# Substitutions in a minibinder against IFT25

The target is the mammalian intraflagellar transport protein 25 homolog (IFT25), part of the machinery that moves cargo along cilia.

Target sequence: MRKVDLCSSTEGTEVILATSSDEKHPPENIIDGNPETFWTTTGMFPQEFIICFHKHVKIEKLVIQSYLVRTLRIEKTTSKEPLDFEQWVEKDLVHTEGQLQNEEIMARDGYATFLRFIIVSAFDHFASVHSISAEGLTVSSLP

Starting binder: MLIIKMILKDKNEEIGYREIYIRRYSPKVIRKFLERMDEDVERFLEVHGISLDDVELEIEFEDR

Backbone model:
Amino acid sequence: MRKVDLCSSTEGTEVILATSSDEKHPPENIIDGNPETFWTTTGMFPQEFIICFHKHVKIEKLVIQSYLVRTLRIEKTTSKEPLDFEQWVEKDLVHTEGQLQNEEIMARDGYATFLRFIIVSAFDHFASVHSISAEGLTVSSLP
Amino acid sequence: MLIIKMILKDKNEEIGYREIYIRRYSPKVIRKFLERMDEDVERFLEVHGISLDDVELEIEFEDR
């Protein structure tokens, strides 16, 4: 069975909520597969966005490319609506001037229909998310 | 698609802002999000030492 990028546009995945919607750096840039694009925060923290897979998935690895993010929290739910999120991962990222943050997170119990990403705090007045990919499988039923 | 603009003001000066994009929603989802937004505002004011009595929250909805 071959694992795929669950965030690829061919999988039907989309960003359904974001707390910043700058026209030049919109939320869709998070999962558009283009390394030259990014979503940026434009207001007060915490900031969040929600990814919907539109199906049940089992995530095995998350890869996150961002800038100026200090504390990142990831929540997930297997509900049919973006509700009843449970905390899954929380991580303090390292900032190096002029360098993107690259995080690989090996998933534990990664069943989800939605992921909620919360940028709790940043190293500056803004932060950006350049790419999120989720290696895993579509599943027919949840445990 | 719903756009929610939130502007937090202290004496007519903007001190906080959010422009929220929501693509797929139900009233229950919107209500839960608004509850989280209120909590975020309260925490922001606490961190910055600002009294809730001194601020005005403006919310504008746009359905596109």

The site runs along the target's strand E14 to A18 and the loop T19 to S21, and takes in the T42 to P46 loop, E48, R116 and E81 to L83. The 64-residue binder meets it mainly with its second strand and first helix.

All structures and effects here are computed, and none is confirmed by experiment. Each mutant is compared with the parent sequence, meaning the best design up to that point.

## R23->K

Judged against the parent sequence, the R23->K mutant's predicted hold on the target is firmer. This loop residue keeps its salt bridge to target E14 and its backbone hydrogen bond and packing with target I16, losing only its packing against E14. These contacts do not explain the gain. K23 is carried forward.

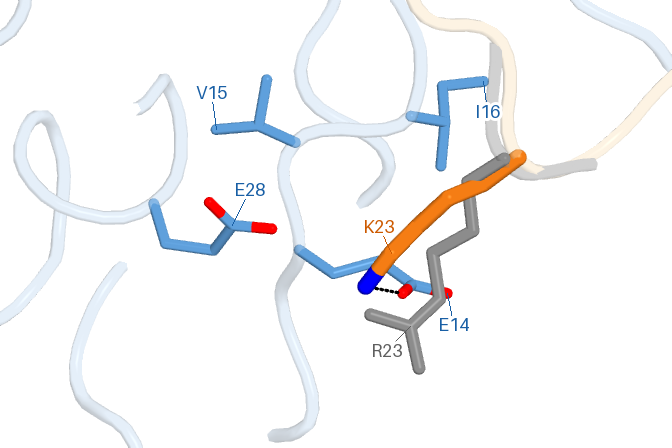
R23->K beside target E14, I16 and E28, with the old side chain gray, the new one orange and target residues blue. Here and below, any dashes link polar atoms that lie close in one sampled model; some don't hold up in repeat predictions, and the text doesn't count them.

## E19->K

E19->K leaves predicted binding where it was. This second-strand residue loses its backbone pairing with target S20 but keeps it with S21. Reliance on the main chain may be why reversing the charge is tolerated. The parent sequence keeps E19.

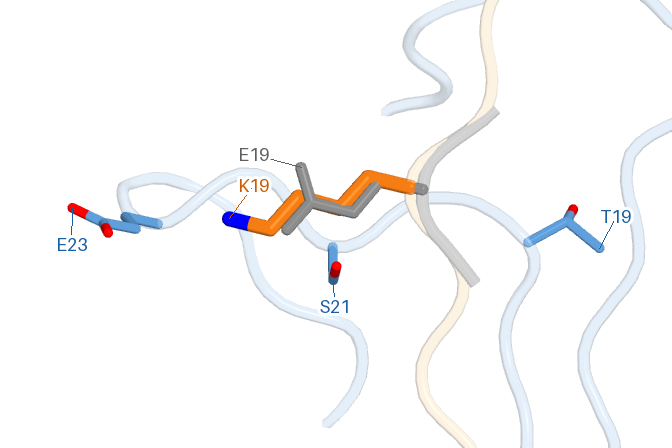
E19->K near target T19, S21 and E23.

## F44->I

According to the prediction, F44->I makes the binder much worse at holding the target. Both helix side chains touch target M44, but with isoleucine, binder M6 and Y17 lose their contacts to that methionine. The aromatic ring probably supports the surrounding packing better, and F44 stays.

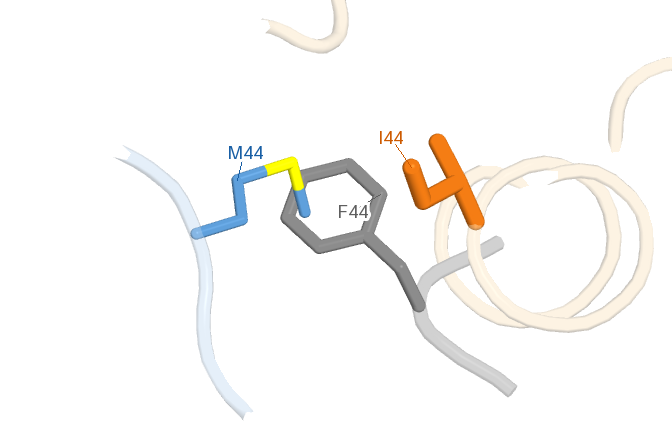
F44->I beside target M44.

## V41->A

The V41->A mutant's modelled hold is far looser than the parent sequence's. Either helix residue only grazes target M44, so direct contact cannot account for this. The distant hydrogen bond from binder S26 to target E81 disappears, suggesting that the smaller side chain lets the helix shift. V41 stays.

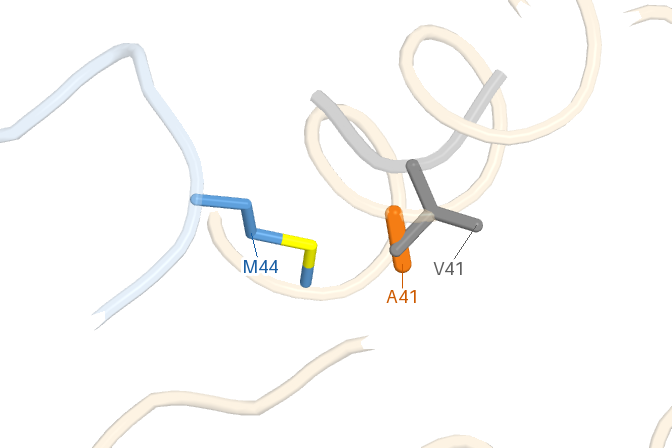
V41->A near target M44.

## F33->T

F33->T shifts predicted binding favorably. The helix phenylalanine lies against target L17 and T19, whereas threonine just brushes L17. Meanwhile, binder R18 gains contact with target T19, and binder Y21 with target I16 and L17. Removing the ring may let the binder's strand settle closer. T33 joins the parent sequence.

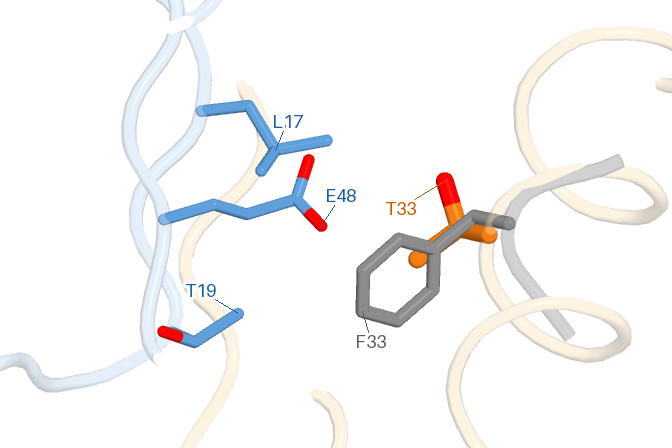
F33->T near target L17, T19 and E48.

## V41->L

In the prediction, V41->L makes the binder worse at holding the target. Leucine makes no consistent target contact, although binder M6 regains target M44. Since both smaller and larger replacements fare worse, valine probably fits the binder's own packing best, and it is retained.

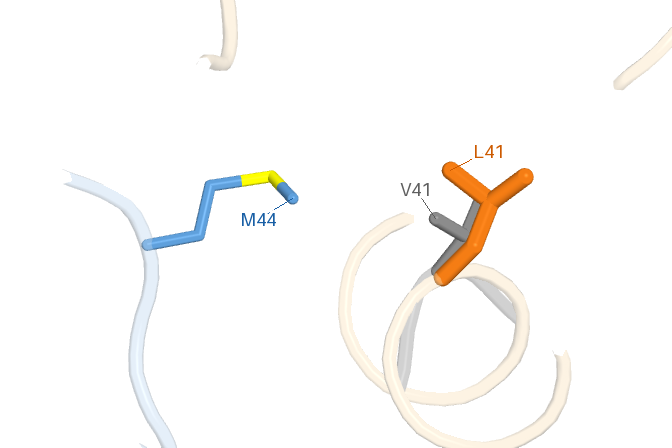
V41->L near target M44.

## R24->V

The R24->V mutant's predicted hold is neither firmer nor looser. The loop arginine forms a salt bridge with target E14 and rests on target I16 and H54, while valine only skims I16. Those contacts apparently contribute little. The parent sequence is unchanged.

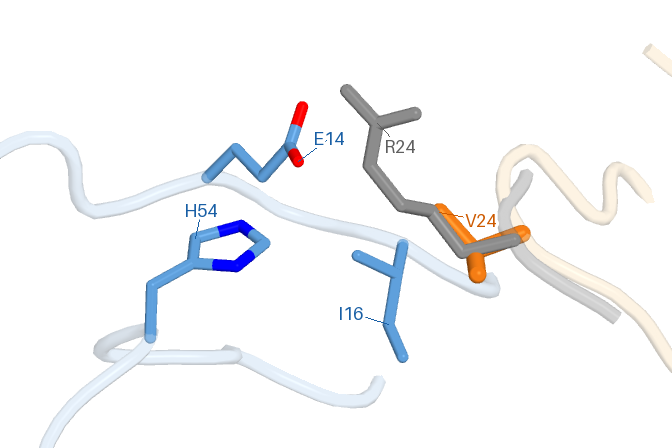
R24->V near target E14, I16 and H54.

## K28->R

Placed in the parent sequence, K28->R leaves computed binding about level. Both long, positive side chains reach from the helix to lie against target L83, so they seem interchangeable. K28 stays.

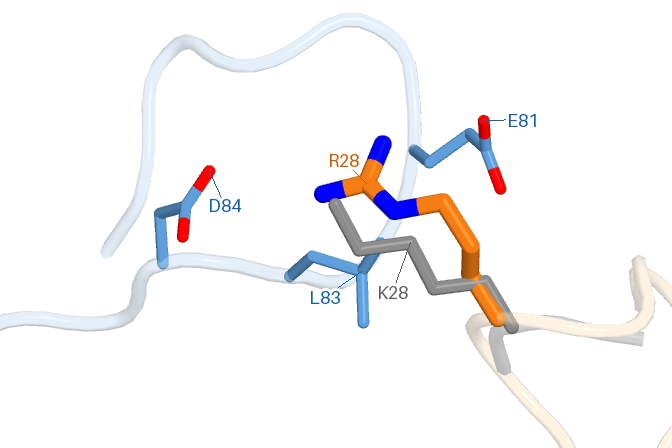
K28->R near target E81, L83 and D84.

## T33->D

T33->D is predicted to make the binder much worse at holding the target. Aspartate touches target L17 as lightly as threonine does, but binder Y21 loses target I16 and binder S26 loses target E81. A charge beside the nonpolar leucine is probably costly to shield from water. T33 is kept.

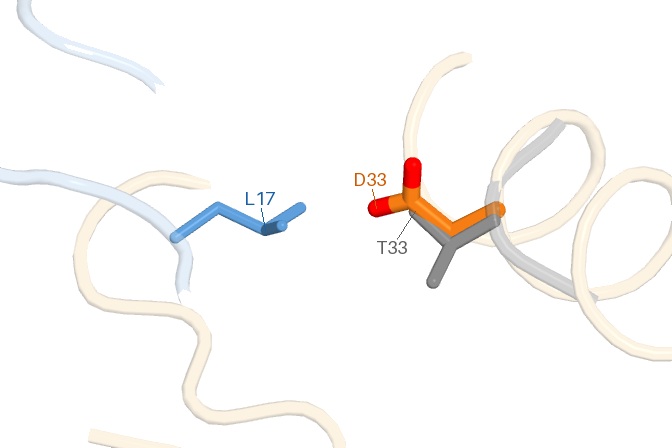
T33->D beside target L17.

## Y21->E

Against the parent sequence, the Y21->E mutant's modelled hold is firmer. This strand position keeps its backbone pairing with target A18 and its contact with target P27. It gives up tyrosine's contacts with target I16, L17 and E28, and instead packs against and hydrogen-bonds to target S21.

Binder K23 also switches its salt bridge from target E14 to E28. The new fit at the serine may outweigh having glutamate near the like charge of E28. E21 is carried forward.

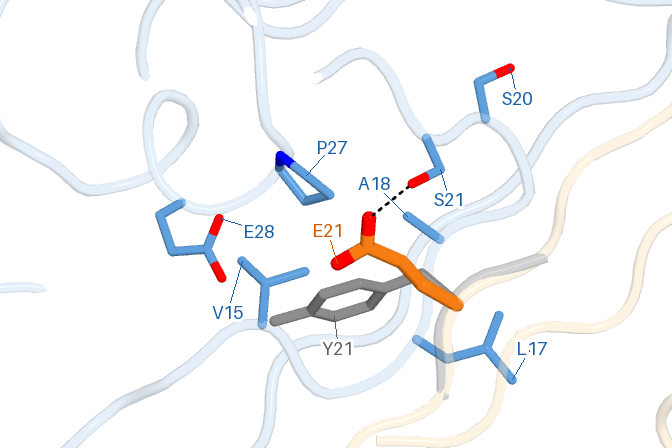
Y21->E among target L17, A18, S21, P27 and E28.

## I22->M/D40->Y

Together, I22->M/D40->Y shift predicted binding favorably. On the strand, methionine rests against target L17 as isoleucine does. On the helix, tyrosine keeps aspartate's contact with target P46 and adds packing and a hydrogen bond to target E48. Binder L8 and R18 also gain contacts with target M44.

A neutral hydrogen-bond donor plausibly suits this acidic neighbor, but neither substitution is tested alone, so the credit cannot be divided. Both enter the parent sequence.

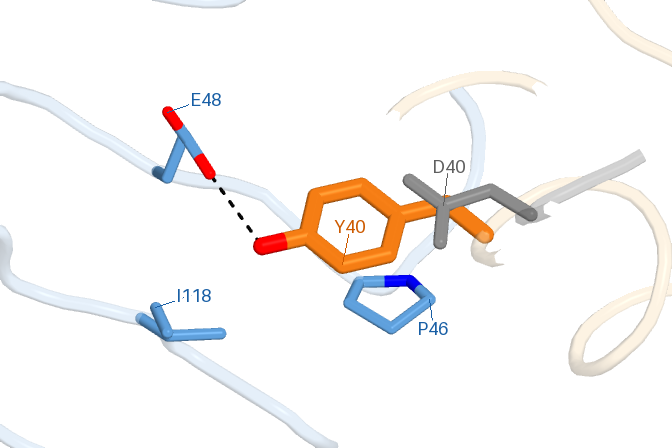
D40->Y near target P46, E48 and I118.

## G16->I

According to the prediction, G16->I makes the binder worse at holding the target. Isoleucine gives this strand position fuller contact with target M44, but binder L8 loses its packing there and binder Y17 its backbone hydrogen bond. The added bulk probably crowds the methionine. G16 stays.

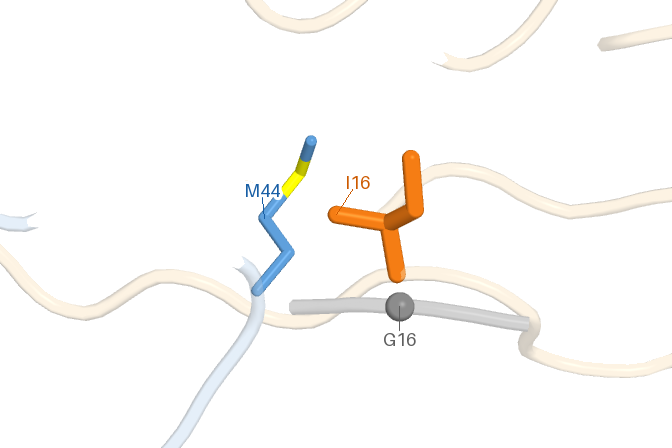
G16->I beside target M44.

## V29->E/F44->E

The V29->E/F44->E mutant's predicted hold is far looser. In the helix, E29 still touches target P82 and L83, and E44 still touches target M44, but each puts a charge against a nonpolar surface. The bond from binder S26 to target E81 also goes. Either substitution, or both, could be responsible, and neither is kept.

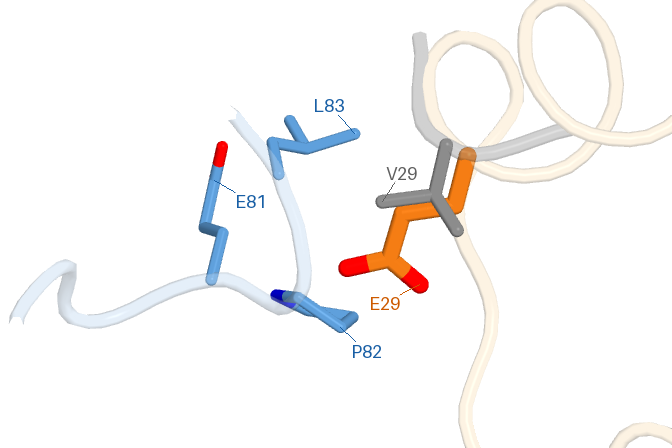
V29->E near target E81, P82 and L83.

## R43->E

R43->E leaves modelled binding essentially unchanged. Either helix side chain lies against target P46, so charge seems unimportant here. The parent sequence retains R43.

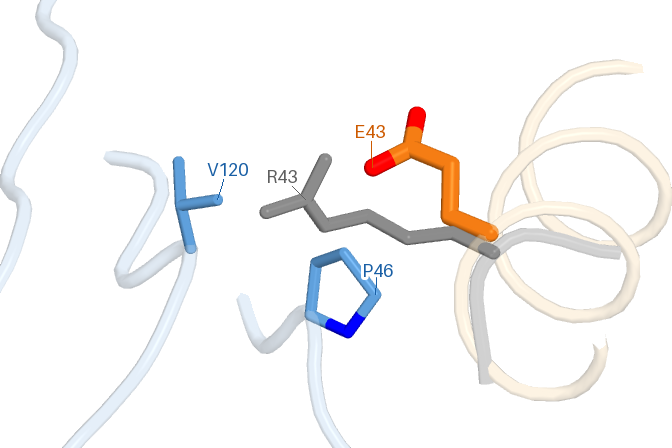
R43->E near target P46 and V120.

## E21->H

E21->H is predicted to make the binder no better or worse at holding the target. Histidine loses contact with target P27 and removes the like-charge pairing with target E28, while keeping the bonds to target A18 and S21. This suggests that engaging the serine matters more than a negative charge. E21 stays.

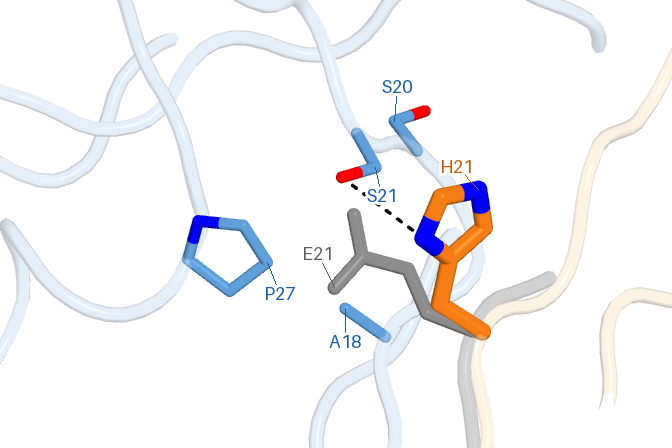
E21->H near target A18, S20, S21 and P27.

## I20->V

Relative to the parent sequence, the I20->V mutant's computed hold is looser. Both strand residues touch target L17 and T19, but with valine, binder L8 and R18 lose their packing on target M44. Isoleucine's extra carbon probably fills the space better and steadies the strand. I20 is kept.

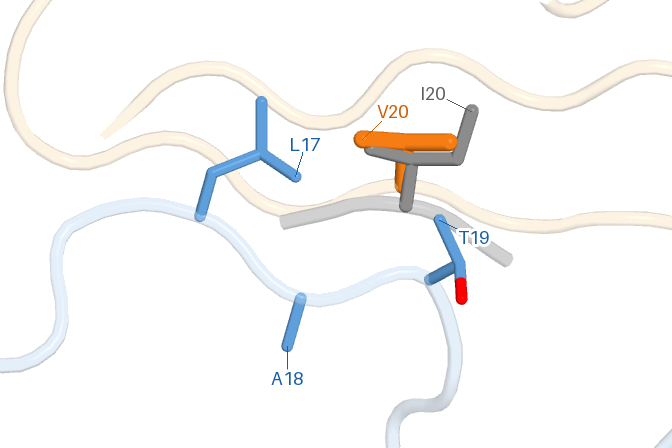
I20->V against target L17, A18 and T19.

## K23->L/R24->D

K23->L/R24->D leaves predicted binding about where it was. Leucine keeps the backbone bond and packing with target I16 but loses the salt bridge to target E28, and aspartate makes only slight contact with I16. The loop's positive charges appear dispensable, though opposing effects could cancel. Neither substitution is adopted.

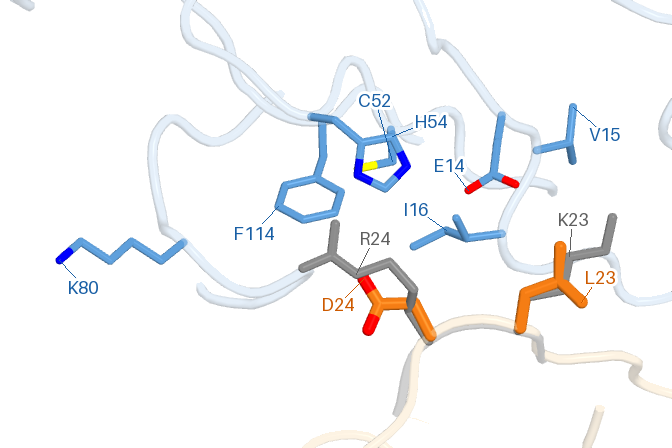
K23->L/R24->D near target E14, I16, H54 and K80.

## Y17->M

In the prediction, Y17->M makes the binder worse at holding the target. The strand's backbone pairing with target M44 survives, but tyrosine's packing on target T42 and G43 and its hydrogen bond to the T42 backbone are lost. A flat ring with a hydroxyl likely suits this loop better than a flexible chain. Y17 stays.

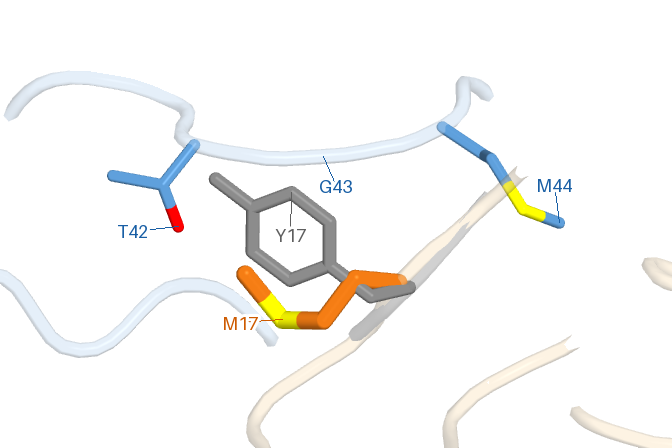
Y17->M beside target T42, G43 and M44.

## R36->D

The R36->D mutant's predicted hold is far looser. The helix arginine packs against target E48 and R116 and forms a salt bridge with E48. Aspartate pairs with R116 instead, but loses that packing, and binder L8, Y17 and R18 all lose contacts with target M44. Arginine's reach and its pairing with E48 seem to outweigh any repulsion from R116, and it is kept.

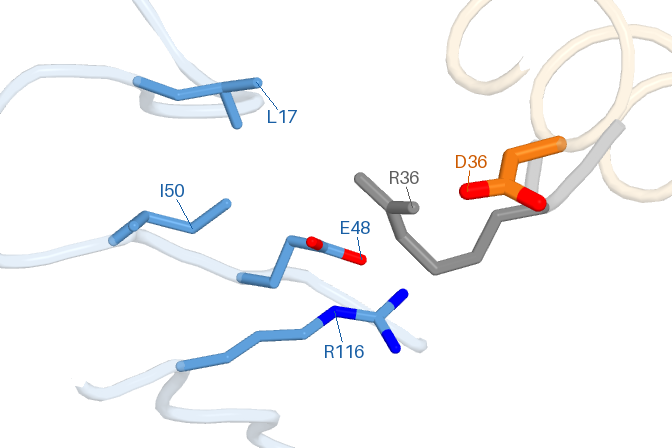
R36->D near target L17, E48, I50 and R116.

## The best design

The best design carries Y21->E/I22->M/R23->K/F33->T/D40->Y. It is predicted to bind far better than the starting binder, with a confidently modelled interface.

Final sequence: MLIIKMILKDKNEEIGYREIEMKRYSPKVIRKTLERMDEYVERFLEVHGISLDDVELEIEFEDR

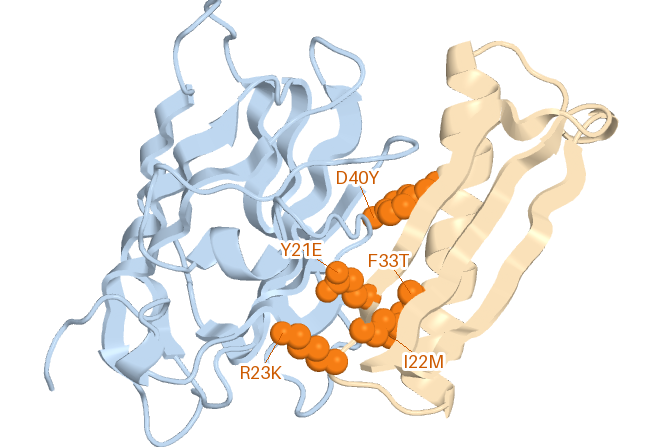
The final complex, with the target pale blue, the binder pale orange and side chains that differ from the start as orange spheres.

## What this target wants

The predictions favor a binder strand whose backbone pairs with target I16, A18, S20 and M44. Along it, they favor binder Y17 against the T42 loop, I20 over target L17 and T19, and glutamate or histidine at binder position 21 to engage target S21. Around target M44, they prefer room at binder G16, an aromatic F44 and valine at 41.

On the helix, they favor small, neutral T33 near target L17 and a long, positive R36 reaching target E48. Binder Y40 also bonds to E48, though its predicted benefit is seen only together with M22. Binder positions 19, 24 and 43 tolerate changes of charge, and lysine is preferred to arginine at 23.

The changes to avoid, by these predictions, are aspartate at binder 33 or 36, paired glutamates at 29 and 44, bulk at 16, a shorter side chain at 20, resizing 41, and removing the rings at 17 or 44.